The target was the protein with UniProt accession F1RD40, or a domain of it: FNISVQSGYEAISQELCVVTCLKDLTSVVDIKTSSRPAMIGSLTDGSTETFWESGDEDKNKTKSITISCVKGINASYVSVHVDNSRDIGNKVTSMIFLCGKAVEDLCRIKQIDLDSRHMGWVTSELPGGDHHVIKIELKGPENTLRVRQVKVLGWKEGESIKIAGQISASVAQQKNCEA

The starting antibody Fv, with heavy (HC) and light (LC) chains each numbered sequentially, was: VH: QVQLVQSGAEVKKPGASVKVSCKASGYTFTSYDIHWVRQATGQGLEWMGWMNPYSGDTYYAQKFQGRVTMTRNTSISTAYMELSSLRSEDTAVYYCAREGFMYPYFDYWGQGTTVTVSS VL: QSVLTQPPSVSAAPGQKVTISCSGSSSNIGGKYVHWYQQLPGTAPKLLIYHNYERPSGIPDRFSGSKSGTSATLGITGLQTGDEADYYCGTWDGSLSAGVVFGGGTKLTVL

Folding the sequences together gives this model.
């Protein structure tokens, strides 16, 4: 009785199936920190045993990590690894994620609050579109704080997009490239 | 369009005080820290400290602790630096400088205020 | 003696290139961003390079910055007579009393 409508949906699905694999773009973005830029390598070395620790050049300003993408780099997610259980004097209890076309034009996306014993990744989905700058504002109860890793997931313009006839079964989540 | 306009030259005697003003325009005054830097004739740049115009918080270079006061009036977008107990060695051009976005580099400078200390 | 060491002077002919060095330590250049300022005769300093190599709007690409270890370098190509100025490096120093430090300045003469 209702079969012709079902067939129509499947045919359309097979033609418009888009499968996107997110890539780790961390090595092709520019990462700056509000302080101690010599420690930026600890954010991108793939180890949660090393850390970036905020420094005295922050003065009384909010501590932050800023990620800049060149044209053609499309960030979809940003992930930040903290370990408040080890970093007792350097905890991160709040993260504010911002993005925009330039550092002067940032819009707040989301705030994520962490308990005092949080250990692991904190991930924000980024809105689609033309943002070139992602900023993560970091807050904690101490004068300094630590972050152990940053990852940027997304895709590069001009890379092949695989179209498959199977949108079924998959939740709208994409496979994550594990750090 | 960002401008920092400083008050005019001053001549002072040893032991006196001087207060230099720095009026900001073309940006949100309270969003950027103001630094003060001086330069004696034929000499290099010497950093004196910073002031956060939002909070009024300050930090002074150790050399000037106890002699310098940095303040602001946010309603007229103006920063001030006052140096007391002047000596002949304080003869210099005094600059205000705006801190760059979220880091202590100086993207805009005032024109300078010459302070001469002579007996 | 300034915390950051620069040569007192450099010179080169119009159209040539020159480099200006800035040597510091692990408490400043080794761990912090380095900035460069140009001071034309009788004027206030002007930002030339920030964050080691970034140019503000309006600064031509013949000015460049780099950093390696505890040293930074300003490069100027295509020298013009209008480039005659004093050049200062500056950075944050986290030793003794935390704050901004400058090099002693380098006078560039274009001959």
């Amino acid at each position: 009785f209702n079969i012709s409508v079902q067939s129509g949906y499947e045919a359309i699905s097979q033609e418009l199936c888009v499968v996107t694999c997110l890539k780790d773009l961390t090595s092709v973005v520019d990462i700056k920190t509000s302080s101690r830029p010599a420690m930026i390598g600890s954010l991108t070395d793939g180890s949660t045993e090393t850390f970036w620790e905020s420094g005295d050049e922050d003065k009384n300003k909010t501590k932050s990590i800023t990620i800049s993408c060149v044209k053609g780099i499309n960030a979809s997610y940003v992930s930040v690894h903290v370990d408040n259980s080890r970093d007792i004097g350097n905890k991160v209890t709040s993260m504010i994620f911002l993005c925009g076309k330039a550092v002067e034009d940032l819009c707040r996306i989301k705030q994520i609050d962490l308990d005092s014993r949080h250990m692991g990744w904190v991930t924000s989905e980024l809105p689609g579109g033309d943002h070139h700058v992602i900023k993560i504002e970091l807050k904690g109860p101490e004068n300094t704080l630590r972050v152990r890793q940053v990852k940027v997931l997304g895709w590069k313009e001009g890379e092949s997009i695989k179209i498959a006839g199977q949108i079924s079964a998959s939740v709208a989540q994409q496979k994550n490239c594990e750090a | 369009q960002v401008q920092l306009v400083q008050s005019g030259a001053e001549v002072k005697k040893p032991g006196a005080s001087v207060k230099v003003s720095c009026k900001a325009s073309g940006y949100t005054f309270t969003s950027y820290d103001i630094h003060w830097v001086r330069q004696a004739t034929g000499q290099g740049l010497e950093w004196m400290g910073w002031m956060n115009p939002y909070s009024g918080d300050t930090y002074y270079a150790q050399k000037f602790q106890g002699r310098v006061t940095m303040t602001r009036n946010t309603s007229i977008s103006t920063a001030y630096m006052e140096l007391s107990s002047l000596r002949s060695e304080d003869t210099a051009v005094y600059y205000c400088a705006r801190e760059g976005f979220m880091y202590p580099y100086f993207d805009y400078w005032g024109q300078g205020t010459t302070v001469t200390v002579s007996s | 003696q300034s915390v950051l060491t620069q040569p007192p002077s450099v010179s080169a002919a119009p159209g040539q290139k020159v480099t200006i060095s800035c040597s510091g330590s692990s408490s400043n250049i080794g761990g912090k961003y380095v900035h460069w300022y140009q001071q034309l005769p009788g004027t206030a300093p002007k930002l030339l390079i920030y964050h080691n190599y970034e140019r503000p709007s309006g600064i031509p690409d013949r000015f460049s910055g780099s950093k390696s270890g505890t040293s930074a370098t300003l490069g100027i190509t295509g020298l013009q007579t209008g480039d005659e100025a004093d050049y200062y490096c500056g950075t944050w120093d986290g030793s003794l009393s935390a704050g901004v430090v400058f090099g002693g300045g380098t006078k560039l003469t274009v001959l």

All structures and binding outcomes here were predicted computationally, and none was measured.

## HC Asn52Thr + LC Gly31Asn

In the prediction, HC Asn52Thr + LC Gly31Asn left the binder about as sticky as the starting design, which remained the template (the best design so far). HC Asn52 had hydrogen-bonded to target Asn60, whereas Thr52 found no steady partner, and HC Trp50 and Asp57 also let go of Asn60. LC Asn31 settled against target Ala38, which glycine had only grazed, so gains may have offset losses.

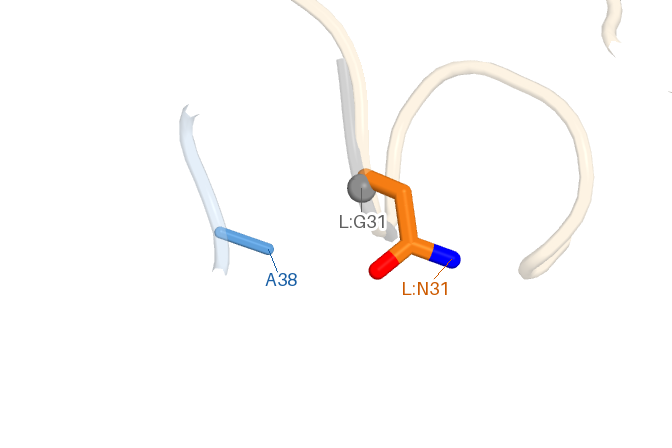
LC Gly31Asn beside target Ala38, with the old residue gray, the new one orange and the target blue. These views use one predicted model apiece and draw its polar contacts as dashes; the discussion ignores those that don't recur across predictions.

## HC Glu99Tyr + LC His51Gln

Carrying HC Glu99Tyr + LC His51Gln, the modelled complex appeared far less stable than the template. HC Glu99 had formed salt bridges with target Lys59 and Lys61, and LC His51 had rested against target Lys32. The mutant could not be placed reliably on the target. Removing the acid from those lysines was a plausible cause, though neither change was tested alone.

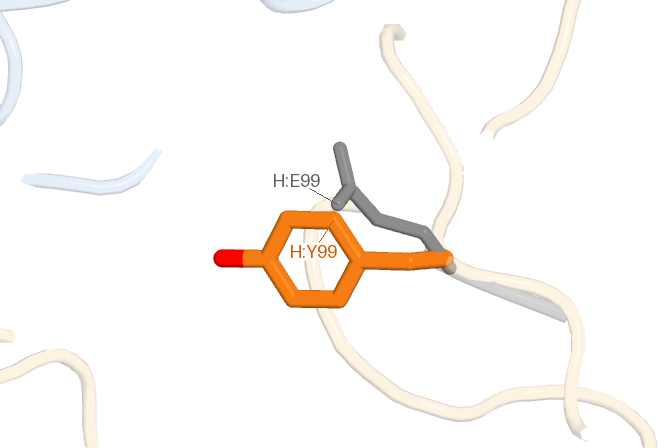
HC Glu99Tyr, with the old binder overlaid on the new pose and no target residue near enough to draw.

## LC Gly31Asp + Glu54Lys

With LC Gly31Asp + Glu54Lys, the predicted complex seemed more tightly bound, and this mutant became the template. Where glycine had only brushed the target, LC Asp31 lay against Arg36 and formed a salt bridge with it. The charge reversal at LC 54 removed an unfavorable pairing with target Asp30, but replaced a salt bridge to target Lys32 with a like-charge encounter. The Arg36 pairing may have tipped the balance, although the changes were not separated.

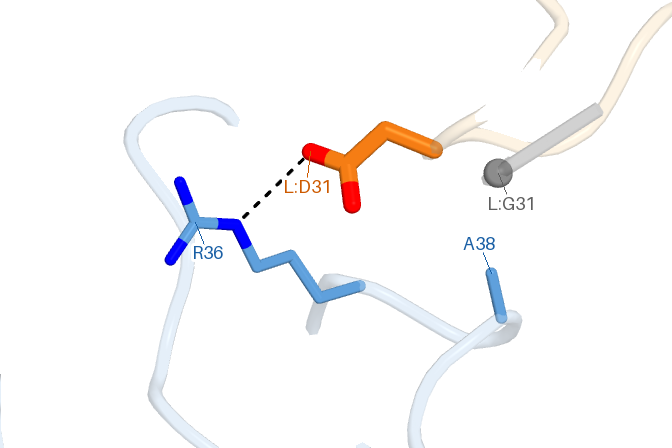
LC Gly31Asp with target Arg36 and Ala38.

## HC Met102Val

Carrying HC Met102Val, the binder was impaired in predicted binding relative to the template. Both side chains only skimmed target Ser34 and Lys135. Next door, HC Phe101 lost its packing against target Val103, while LC Lys54 gained a salt bridge to target Asp30. These mixed shifts did not clearly explain the decline.

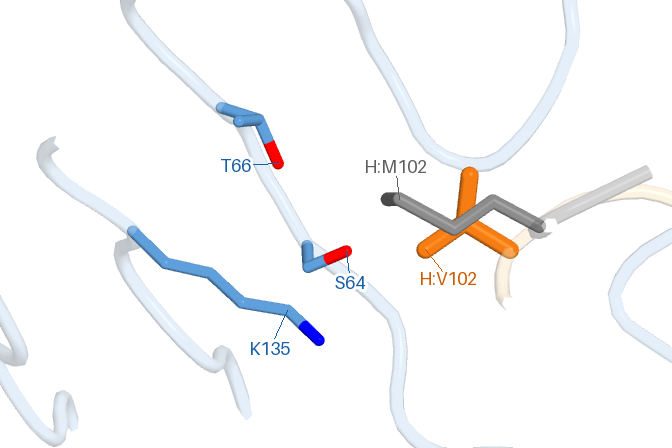
HC Met102Val with target Ser64, Thr66 and Lys135.

## LC Tyr33Asn

With LC Tyr33Asn, the binder was predicted to grip the target far worse. The tyrosine had packed against target Pro37, and the mutant yielded no trustworthy binding pose. Aromatic rings sit well against proline, and a small polar amide probably could not supply that surface.

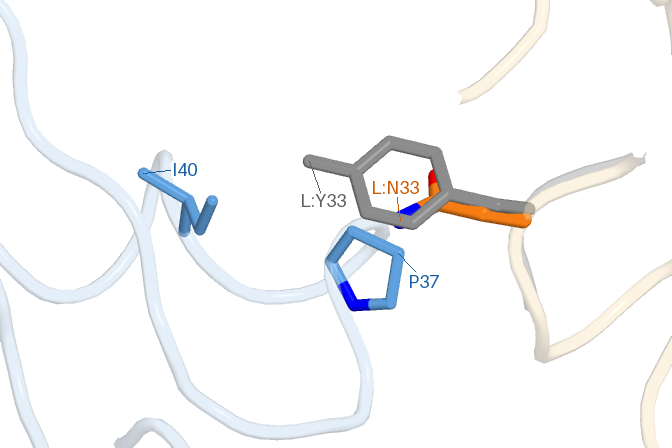
LC Tyr33Asn with target Pro37 and Ile40.

## LC Gly94Asn

With LC Gly94Asn, the modelled binder appeared to bind far less tightly. Glycine had scarcely reached target Asp56, whereas asparagine packed against it and formed a hydrogen bond, so the contacts did not explain the loss. One possibility was that this CDR-L3 position had trouble accommodating the larger amide side chain.

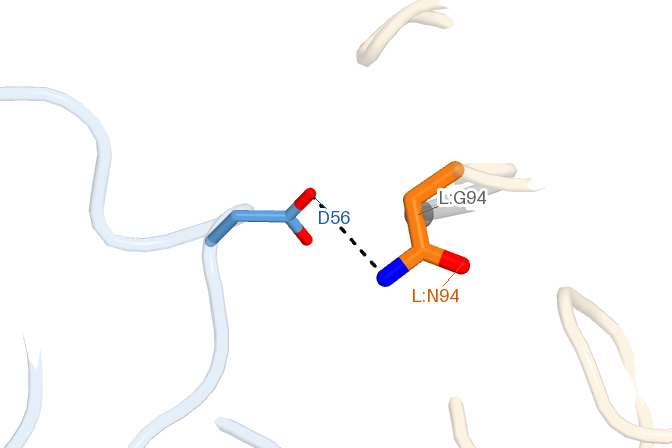
LC Gly94Asn with target Asp56.

## HC Met102Asn

HC Met102Asn made the binder about as sticky as the template in the prediction, and was not kept. Methionine's faint contacts with target Ser34 and Lys135 gave way to faint ones with Ser34 and Lys61. HC Phe101 again lost target Val103, which suggested that this loss alone had not caused the valine result.

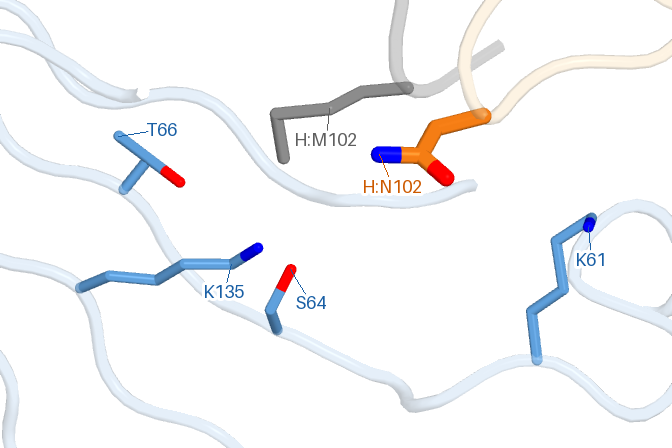
HC Met102Asn with target Lys61, Ser64, Thr66 and Lys135.

## HC Met102Asp

Carrying HC Met102Asp, the computed complex appeared more stable than the template and replaced it. Like methionine, aspartate made only glancing contacts, here with target Lys32 and Ser34, while HC Tyr103 regained packing against Ser34. That packing had also appeared in the valine mutant, so it was unlikely to be the whole explanation. Since the similarly sized asparagine had made no difference, the likelier benefit was a negative charge near target Lys32 and Lys135.

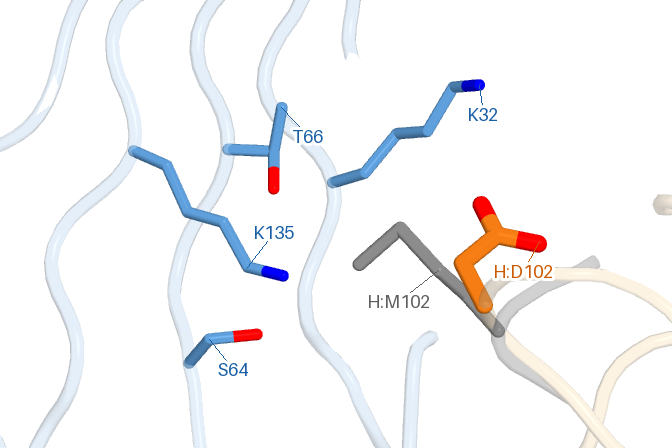
HC Met102Asp with target Lys32, Ser64, Thr66 and Lys135.

## HC Pro104Tyr + LC His51Ser

With HC Pro104Tyr + LC His51Ser, the predicted complex seemed more loosely bound. HC Tyr104 kept proline's packing against target Glu57, hydrogen-bonded to its backbone and reached Lys61. LC Ser51 turned a marginal contact with target Lys32 into a hydrogen bond. However, HC Asp33 and Trp50 shifted from target Lys59 to Lys61, and HC Asp57 lost target Asn60. The bulky tyrosine may have disturbed the hold on this loop, though a cost from the serine could not be excluded.

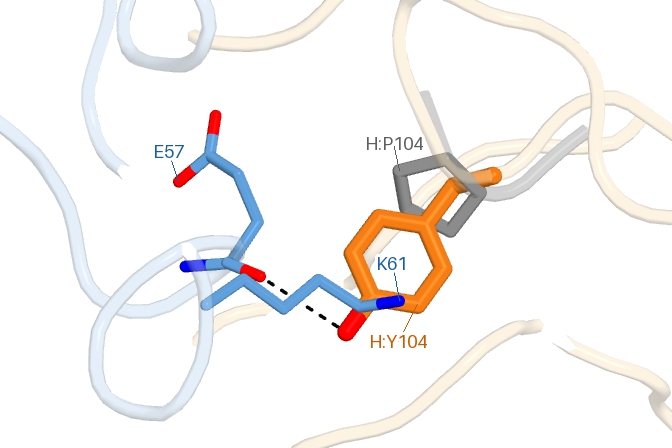
HC Pro104Tyr with target Glu57 and Lys61.

## LC Asp31Gln + Lys32Tyr

Carrying LC Asp31Gln + Lys32Tyr, the binder was weaker than the template in computed binding. LC Gln31 exchanged the salt bridge to target Arg36 for a backbone hydrogen bond with Ala38. LC Tyr32 lay against target Arg36 and Glu57, but gave up lysine's salt bridges to Asp56 and Glu57. The lost charge pairs probably outweighed both the relief of lysine's repulsion from Arg36 and the new salt bridges made by HC Asp33 and Asp102.

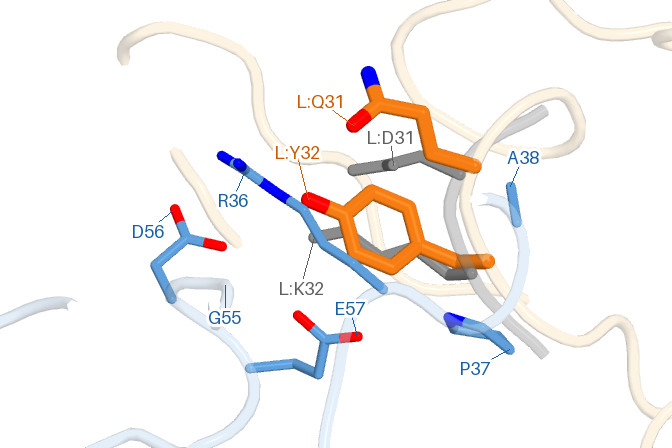
LC Asp31Gln + Lys32Tyr with target Arg36, Ala38, Asp56 and Glu57.

## LC His51Asp + Gly94Ser

With LC His51Asp + Gly94Ser, the binder was predicted to grip the target far better, and it became the template. LC Asp51 formed a salt bridge with target Lys32, which histidine had only grazed, and LC Lys54 no longer crowded that positive charge. LC Ser94 hydrogen-bonded to target Asp56, which glycine had hardly reached. HC Phe101 also gained a backbone hydrogen bond to target Lys32 and packing against Thr66 and Leu106.

The new charge pair was an appealing explanation, because a hydrogen bond to Asp56 had not been enough for LC Asn94. Still, the smaller serine may have fitted more easily, and the credit could not be divided.

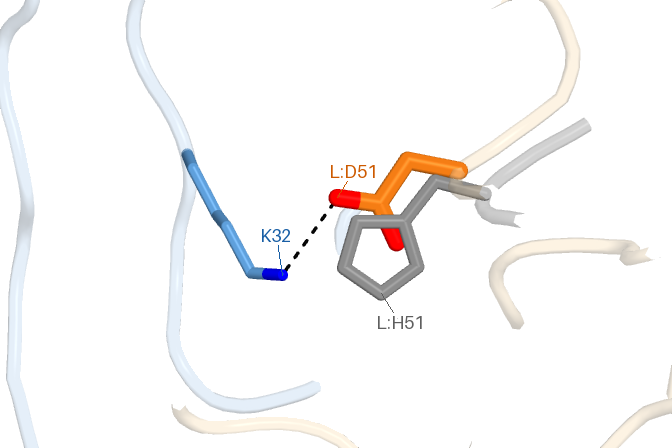
LC His51Asp with target Lys32.

## LC Gly30Trp

With LC Gly30Trp, the modelled binder appeared to bind about as tightly, and the template stayed. Tryptophan, like glycine, merely brushed target Ala38, suggesting that the ring had little to pack against. Elsewhere, LC Lys32 lost both its salt bridge to target Asp56 and its unfavorable closeness to Arg36, effects that may have cancelled.

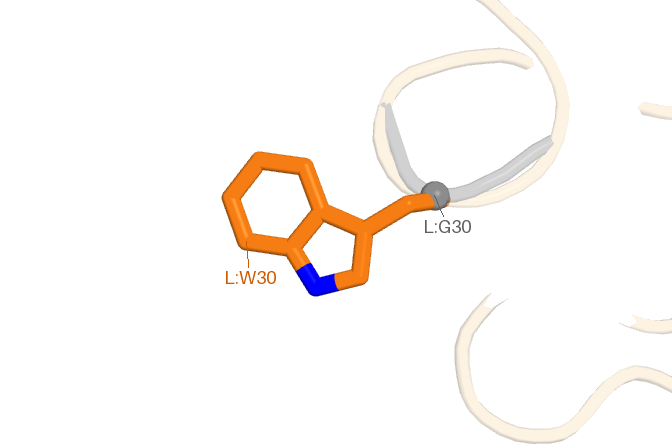
LC Gly30Trp, with no target residue near enough to draw.

## LC Asp31Trp + Tyr33Leu

In the prediction, LC Asp31Trp + Tyr33Leu rendered the binder far less sticky. LC Trp31 rested on target Ala38 instead of pairing with Arg36. In this template, LC Tyr33 had packed against target Lys32 and Pro37 and hydrogen-bonded to the Thr33 backbone, but leucine kept only Pro37. HC Phe101 also lost target Lys32 and Thr66. Hydrophobic bulk apparently could not replace these interactions, though either change might have dominated.

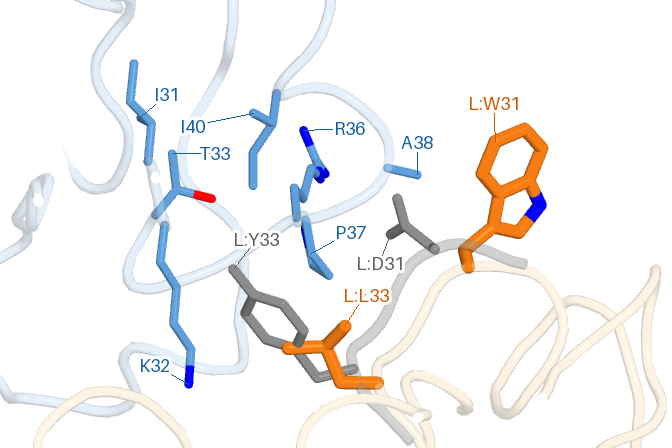
LC Asp31Trp + Tyr33Leu with target Lys32, Thr33, Arg36, Pro37 and Ala38.

## HC Tyr103His

Carrying HC Tyr103His, the modelled complex appeared far less stable than the template. Tyrosine had packed against target Ser34 and Glu57 and hydrogen-bonded to the latter. Histidine kept Ser34 but left Glu57 for target Lys32 and the Thr33 backbone, while HC Phe101 lost its hold on target Lys32 and Thr66. The shorter ring probably could not span Ser34 and Glu57, unsettling CDR-H3.

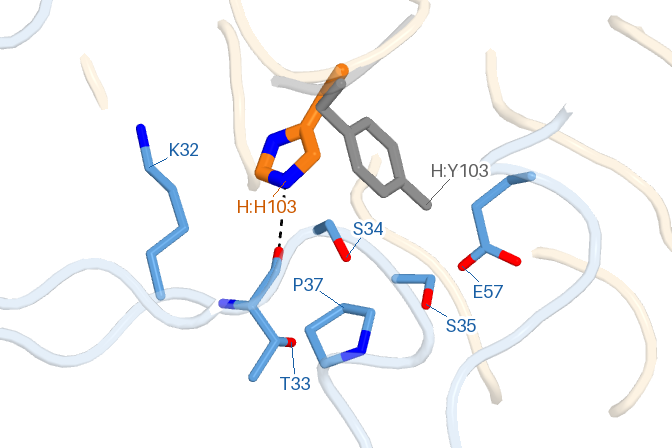
HC Tyr103His with target Lys32, Thr33, Ser34 and Glu57.

## The resulting design

The best design combined HC Met102Asp with LC Gly31Asp + His51Asp + Glu54Lys + Gly94Ser. Its interface was modelled with confidence, and it was predicted to bind far better than the start. Its sequence was: VH: QVQLVQSGAEVKKPGASVKVSCKASGYTFTSYDIHWVRQATGQGLEWMGWMNPYSGDTYYAQKFQGRVTMTRNTSISTAYMELSSLRSEDTAVYYCAREGFDYPYFDYWGQGTTVTVSS VL: QSVLTQPPSVSAAPGQKVTISCSGSSSNIGDKYVHWYQQLPGTAPKLLIYDNYKRPSGIPDRFSGSKSGTSATLGITGLQTGDEADYYCGTWDSSLSAGVVFGGGTKLTVL

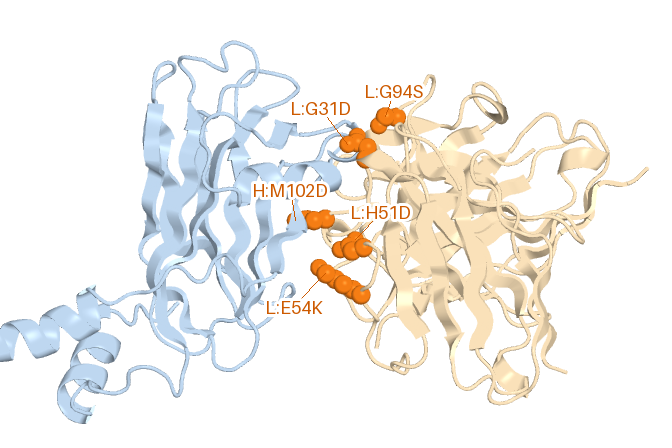
The whole final complex, with the target pale blue, the binder pale orange and the side chains that differ from the start as orange spheres.

The predictions favored acids facing the target's basic residues: HC Asp33 and Glu99 at Lys59 and Lys61, HC Asp102 at Lys135, LC Asp31 at Arg36, and LC Asp51 at Lys32. Lysines in turn met the target's acids, with LC Lys32 at Asp56 and Glu57, and LC Lys54 at Asp30.

Rings supplied most of the packing. The tyrosines at LC 33 and HC 103 had the clearest support from single changes. HC Trp50 covered target Lys59 and Asn60, HC Phe101 lay against target Val103 and Leu106, and LC Trp92 and HC Pro104 met target Glu57. Small residues appeared to suit LC 94, while bulk at LC 30 bought nothing.

The predictions argued against shrinking either tyrosine, placing valine at HC 102 or asparagine at LC 94, and, on the evidence of paired changes, trading the salt bridges at HC 99, LC 31 and LC 32 for neutral side chains.